Researcher: The target is SKP1-like protein: MSSTRKITLKSSDGETFEIDEVVAMESQTIKHVIEAGCVDDAGIPLLQVTRNILAKVIEYCKKHVEATSSEEKPSEDALNAWDTEFLKVDPYTLMKLTLAANYLNIKNLYDLTCKTIADMMKNKPPEEIRETFNIVNDYTPEEEAEVRQEHYQAFQWL

The starting minibinder is: MSIREKARRVAARAVRRRRRRRGDSPEALLKMKDRIYDHMEKDIEESDLSESEKEAAIEEMAFQIIEFFLYL

Computed backbone of the complex, before any changes:
């Protein structure tokens, strides 16, 4: 009688994903849509998440639902190791996952991706970090001077 | 207002200026910056560094975060 309810999600580029409701509930954004009864046959459109990123988000959510509800639960260390391996991705994908976790309000994934970015920044000069993330300076010299002055003024008031 | 809060407000203005030019979401970027800051600050606070070393590490961390987000 208590069968698993399925939820259909639609990526911004048109791919559909059918997942268990409990997996979808890892997203507070999607949870609120489900609880409001705003789900129809077309599924829940996710206008800010592409198919490849949504697939990775779903993979994370499935693993973490499995870890809390399965008969044989992984140790905390095993789940942490899985999370570490899961985020061995290119920096572009890491940034997109972070933004998707924010959009979907998946707190644990958001914290994990932000922590991963923070760790990558440790003990590295800024130009190396920018090269790693392909961050390009497209300011004019005047704009850059203004932005730098604004950013550093607060720290110099000590 | 703390120096951290002042720095975040300055960065928010810079992100919003860039938004007008590029169409980015400054609110999402600012939230990401704040969360990254929190993770790095927590690591420093939980370290074995002296209090003066922690203060220096926090200043260096703030510099790195400003530089990372400066061109985003």
């Amino acid at each position: 009688m208590s069968s698993t309810r399925k939820i259909t999600l639609k990526s911004s580029d048109g791919e559909t994903f059918e997942i268990d409701e409990v997996v979808a509930m890892e997203s507070q954004t999607i949870k609120h849509v489900i609880e409001a009864g705003c789900v129809d046959d077309a599924g829940i459109p996710l206008l800010q998440v592409t198919r490849n990123i949504l697939a990775k988000v779903i993979e994370y959510c499935k693993k973490h639902v499995e870890a809390t509800s399965s008969e044989e639960k992984p140790s905390e260390d095993a789940l942490n190791a899985w999370d570490t391996e899961f985020l061995k991705v290119d920096p572009y994908t890491l940034m997109k996952l972070t933004l998707a976790a924010n959009y979907l309000n998946i707190k644990n994934l958001y914290d994990l991706t932000c922590k991963t970015i923070a760790d990558m920044m440790k003990n590295k000069p800024p130009e190396e970090i920018r090269e790693t993330f392909n961050i390009v300076n497209d300011y004019t010299p005047e704009e850059e001077a203004e932005v730098r002055q604004e950013h550093y003024q607060a720290f110099q008031w000590l | 207002m703390s120096i951290r809060e002042k720095a975040r407000r300055v960065a928010a203005r810079a992100v919003r200026r860039r938004r007008r030019r590029r169409g980015d979401s400054p609110e999402a970027l600012l939230k990401m910056k704040d969360r990254i800051y929190d993770h790095m600050e927590k690591d420093i606070e939980e370290s074995d560094l002296s209090e003066s070393e922690k203060e220096a590490a926090i200043e260096e961390m703030a510099f790195q975060i400003i530089e990372f987000f400066l061109y985003l």

Modeller: All structures and binding effects here are computed predictions, not measurements.

Researcher: Binder F68, in helix 3, rests against target M121, I129, F133 and I135. Is binding diminished in the F68Y mutant?

Modeller: No, predicted binding is enhanced, and this becomes the reference. Tyrosine trades target I129 for I117 and keeps the other contacts. Its hydroxyl shows no hydrogen bond to the target, so the ring may simply sit better in this hydrophobic patch.

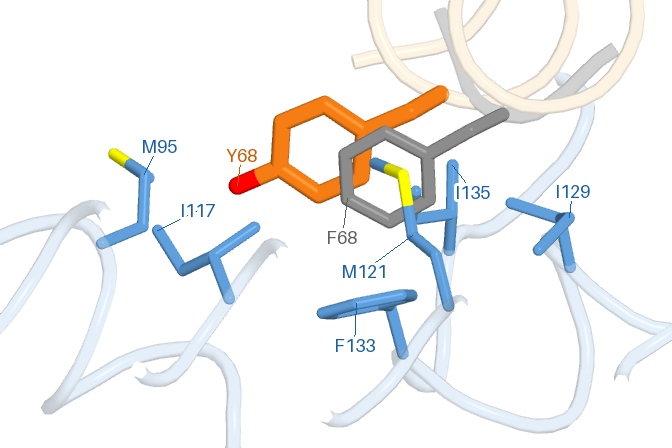
F68Y beside target I117, M121 and F133, with the old side chain gray, the new orange and target residues blue. Each close-up shows one of several predicted models, with close polar atoms joined by dashes; the text follows the consensus of the predictions, so the two can differ.

Researcher: Binder K6, in helix 1, touches target F155 and L158, while I66, in helix 3, grazes target H151 and F155. I only have budget for mutants that improve binding. Does K6L with I66H qualify?

Modeller: It doesn't; predicted binding drops sharply. L6 meets target A154 and W157, and H66 hydrogen-bonds to target H151, but binder V10 loses target F155. A disturbed fit along helix 1 may contribute, though neither mutation is isolated.

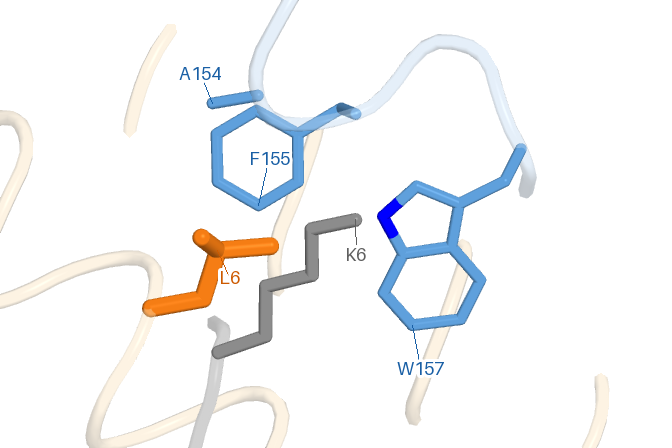
K6L near target A154, F155 and W157, with the old binder overlaid on the new pose.

Researcher: Binder I3, in helix 1, brushes target F155, and the binder's loop residue R18 has no steady partner. Where does I3M with R18K stand relative to the reference?

Modeller: Far behind in predicted binding. M3 reaches target F155 and L158, and K18 forms a salt bridge with target D138. However, binder K6 and V10 lose target L158 and F155 respectively, so the new contacts may displace more useful ones.

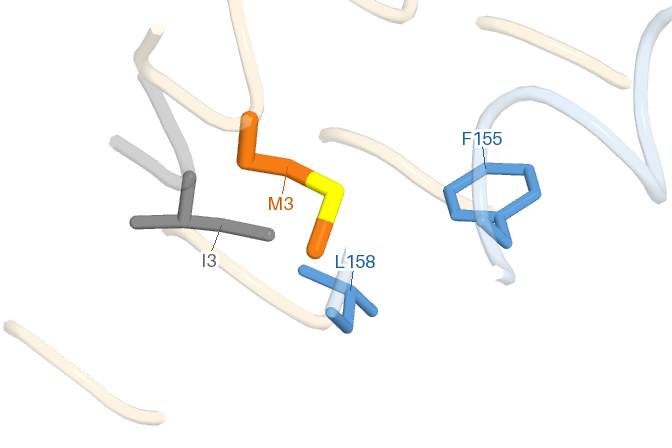
I3M near target F155 and L158, with the old binder overlaid on the new pose.

Researcher: Binder A11, in helix 1, has no steady contact; M40, in helix 2, touches target A118 and M121; F63, in helix 3, touches target P126 and F155; and terminal L72 touches target I135. Do A11I, M40K, F63L and L72N together diminish binding?

Modeller: No, modelled binding improves, and all four carry forward. I11 still has no steady partner, K40 and L63 keep their predecessors' contacts, and N72 adds target M95. Binder Q64 also gains target M121. The added packing may help, but no single mutation can take credit.

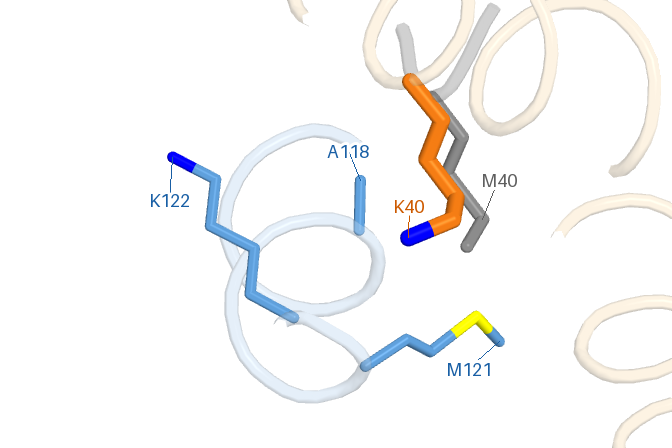
M40K beside target A118, M121 and K122.

Researcher: Binder loop residue R22 grazes target K96, and binder I66 grazes target H151. Does R22K with I66V earn a place in my budget?

Modeller: It does; predicted binding goes up, making this the reference. K22 has no steady contact, while the smaller V66 settles against target H151. Binder R19 gains a salt bridge to target E143 and a backbone hydrogen bond to target Y139, and binder I65 meets target M121, so the benefit may be indirect.

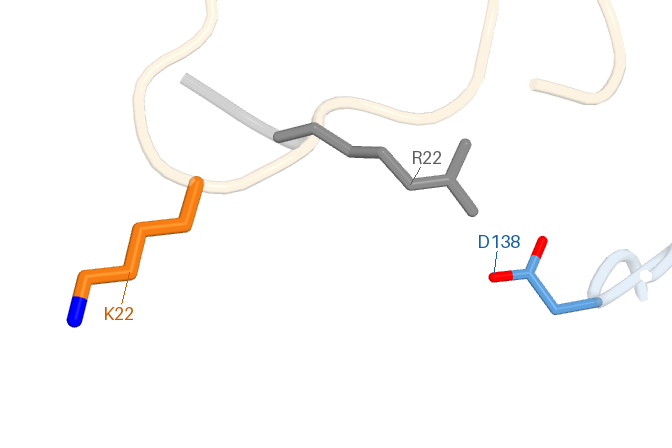
R22K with target D138.

Researcher: Binder K6 touches target L158, loop G23 grazes target Q48, and A28, in helix 2, grazes target L99 and N102. Binder Q64, in helix 3, hydrogen-bonds to the target backbone at M121 and K124. Where does the K6N, G23Q, A28I and Q64F mutant stand?

Modeller: Far behind the reference in the predictions, with no reliable pose from which to read contacts. Phenylalanine cannot make glutamine's side-chain hydrogen bonds, which is one plausible cause among four mutations.

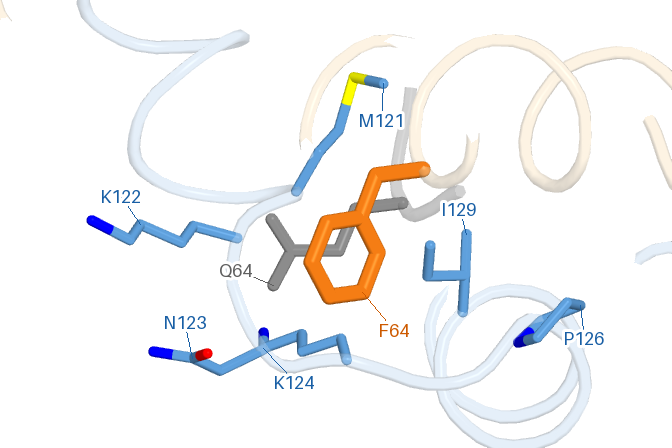
Q64F with target M121, K124, P126 and I129.

Researcher: Binder V10, in helix 1, lies against target H151, A154 and F155, and Y68 against target I117, M121 and F133. Is binding diminished by V10N with Y68I?

Modeller: Yes, greatly, as modelled. N10 hydrogen-bonds to the backbone of target A154 but loses H151; I68 exchanges target I117 for M95 and I129. Either a polar group at a packing position or the missing aromatic ring could be costly.

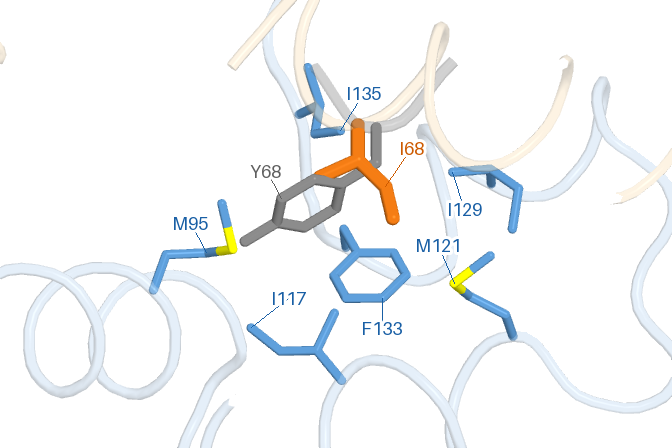
Y68I among target M95, I117, M121, I129 and F133.

Researcher: Besides bonding to the target backbone, binder Q64 touches target M121, P126 and I129. Does Q64L alone qualify as an improvement?

Modeller: It doesn't; predicted binding falls steeply. Leucine still touches target M121 and I129 but loses P126 and the hydrogen bonds. Despite its greasy surroundings, this position appears to need an amide that can pair with the target backbone.

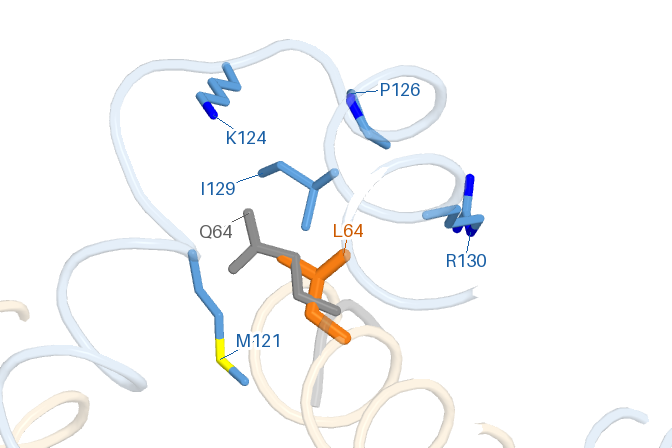
Q64L beside target M121, K124, P126 and I129.

Researcher: In the reference, binder K40 touches target A118 and M121 and hydrogen-bonds to the A118 backbone, while V66 touches target H151. Where does reverting both, with K40M and V66I, leave us?

Modeller: Far behind the reference in predicted binding. Both keep their packing partners, but methionine cannot donate that hydrogen bond, and binder Q64 and I65 stop packing against target M121. Helix 3 may sit less snugly, through either mutation.

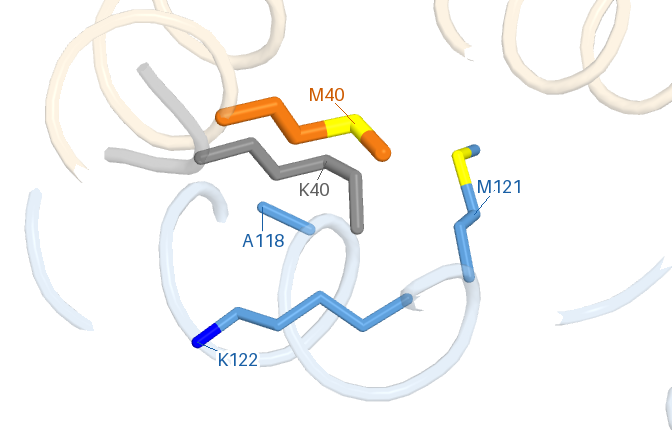
K40M beside target A118, M121 and K122.

Researcher: Binder M1 grazes target L158, K40 and V66 sit as just described, and L70, in helix 3, touches target Y139 and V147. Is binding diminished with M1I, K40R, V66Y and L70V?

Modeller: No, it is predicted to be about the same, and the reference stays. I1 has no steady contact, R40 touches target A118 and K122 without the hydrogen bond, Y66 adds target F155, and V70 stops packing against target Y139. Binder R19 loses its bonds to target D138, while binder R17 gains a salt bridge to target E146. Gains may offset losses.

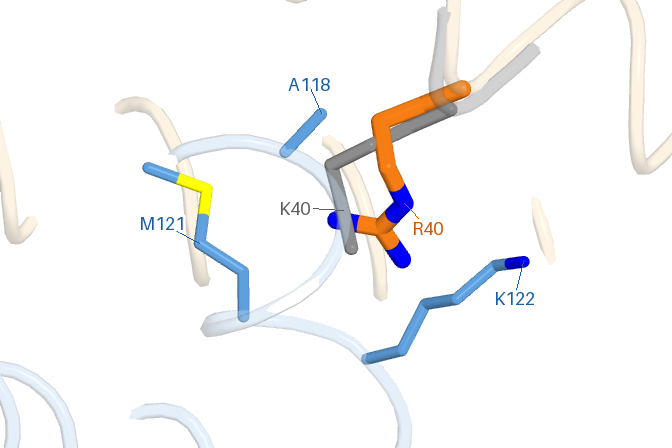
K40R beside target A118, M121 and K122.

Researcher: Binder loop residue R19 forms salt bridges with target D138 and E143, and E59, in helix 3, touches target F155. Binder K40 and Y68 both touch target M121. Is the R19Q, K40R, E59L and Y68F mutant worth my budget?

Modeller: No; computed binding goes down sharply. Q19 has no steady partner, R40 shifts to target A118 and K122, L59 keeps target F155, and F68 adds target M95. Losing the charge at 19 and undoing the favorable F68Y are both plausible causes.

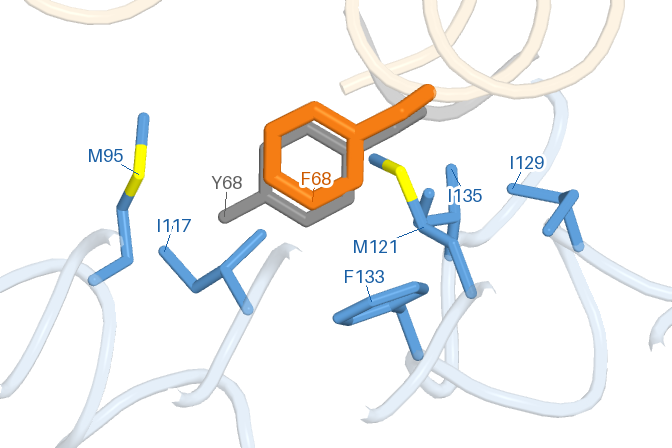
Y68F among target M95, I117, M121 and F133.

Researcher: Alongside its salt bridges, binder R19 hydrogen-bonds with target D138 and Y139. Where does R19S alone stand?

Modeller: Behind the reference in predicted binding. Serine holds none of those contacts. This acidic stretch of the target probably favors arginine's reach and positive charge.

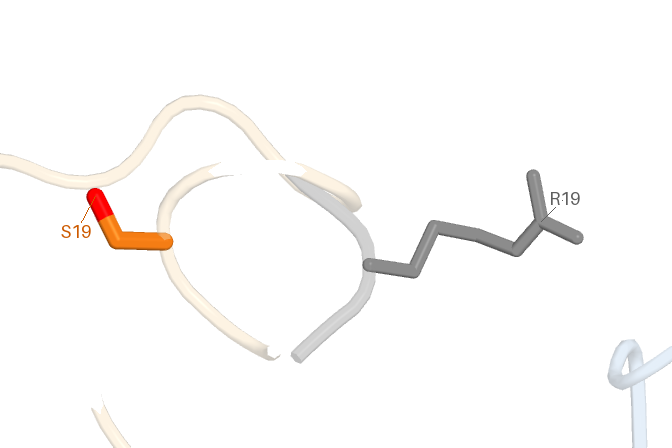
R19S, with the old binder overlaid on the new pose and no target residue near enough to draw.

Researcher: Binder K6 touches target L158. In helix 3, E59 touches target F155, E60 touches target P126, and E67 forms salt bridges with target R130 and R148. Do K6Y, E59L, E60A and E67K diminish binding?

Modeller: Yes, predicted binding is much diminished, and no dependable pose emerges. Placing lysine where glutamate paired with two arginines could turn attraction into repulsion, although the other mutations may contribute.

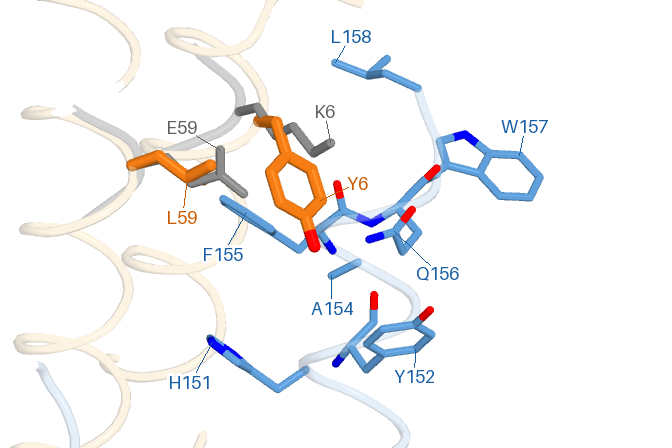
K6Y and E59L near target F155, W157 and L158, with the mutant overlaid on the earlier design's pose.

Researcher: Binder Y71, ending helix 3, lies against target R130, N137, Y139, E144 and R148, hydrogen-bonding to the last two. Does Y71W qualify for my budget?

Modeller: It doesn't; predicted binding is essentially flat, so tyrosine stays. Tryptophan gives up the hydrogen bonds and target N137 but adds target V147. Its broader ring may compensate through packing.

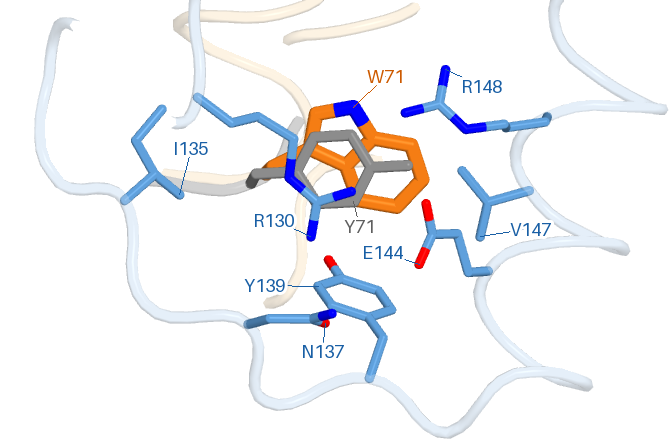
Y71W among target R130, Y139, E144, V147 and R148.

Researcher: Binder loop residues R19 and R21 both pair with target D138, while binder E59 and E60 touch target F155 and P126 respectively. Where does the R19N, R21K, E59L and E60Y mutant stand?

Modeller: Behind the reference, as modelled, and in a different pose. N19 and L59 lack steady contacts, K21 only brushes target W157 and L158, and Y60 meets target K124. Losing the loop's salt bridges may let the binder shift, but the causes cannot be separated.

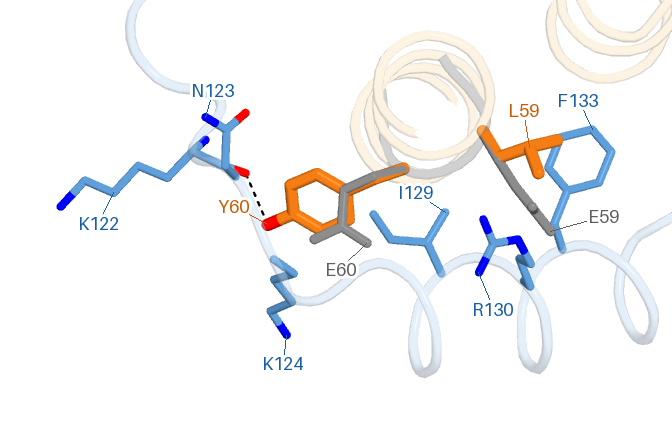
E60Y and E59L with target K122, K124 and I129, with the old binder overlaid on the new pose.

Researcher: Back at binder Q64, with its hydrogen bonds to the backbone of target M121 and K124, is binding diminished by Q64V?

Modeller: Yes, the predicted loss is large. Valine keeps contact with target M121, P126 and I129 but lacks the hydrogen bonds. Together with Q64L, this suggests packing alone cannot replace the amide.

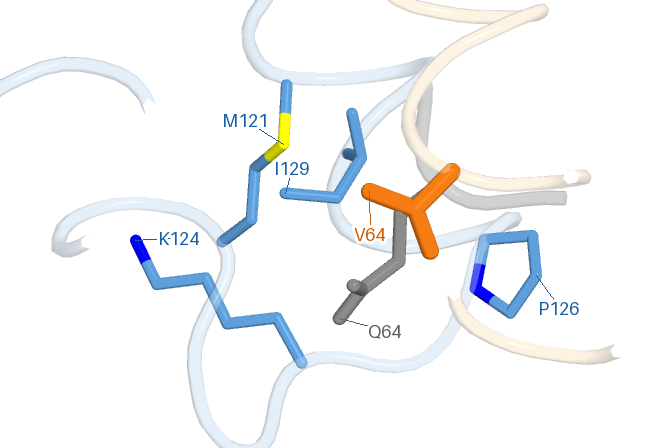
Q64V beside target M121, K124, P126 and I129.

Researcher: Which design is best overall?

Modeller: The one carrying A11I, R22K, M40K, F63L, I66V, F68Y and L72N, which has a confidently modelled interface and is predicted to bind far better than the start: MSIREKARRVIARAVRRRRRRKGDSPEALLKMKDRIYDHKEKDIEESDLSESEKEAAIEEMALQIVEYFLYN

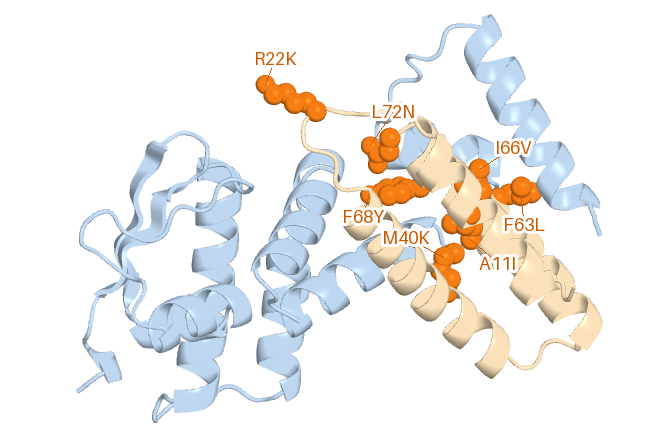
The final complex, with the target pale blue, the binder pale orange and side chains that differ from the start as orange spheres.

Researcher: What does this target want from a binder?

Modeller: Single mutations give the clearest evidence. The predictions favor glutamine at binder position 64 to bond with the target backbone, tyrosine over phenylalanine at 68 against target I117, M121 and F133, and arginine at 19 beside target D138 and E143. Binder position 71 accepts either tyrosine or tryptophan.

Combined mutations suggest, less firmly, keeping binder E67 facing target R130 and R148, nonpolar V10 against target F155, and K40 with V66, though arginine and tyrosine are tolerated there in one combination. Binder K31, M32, R35, I36 and H39 also line the interface along helix 2, but their preferences are untested.

The predictions disfavor hydrophobic residues at binder position 64, shorter neutral ones at 19 and, tentatively, positive charge at 67.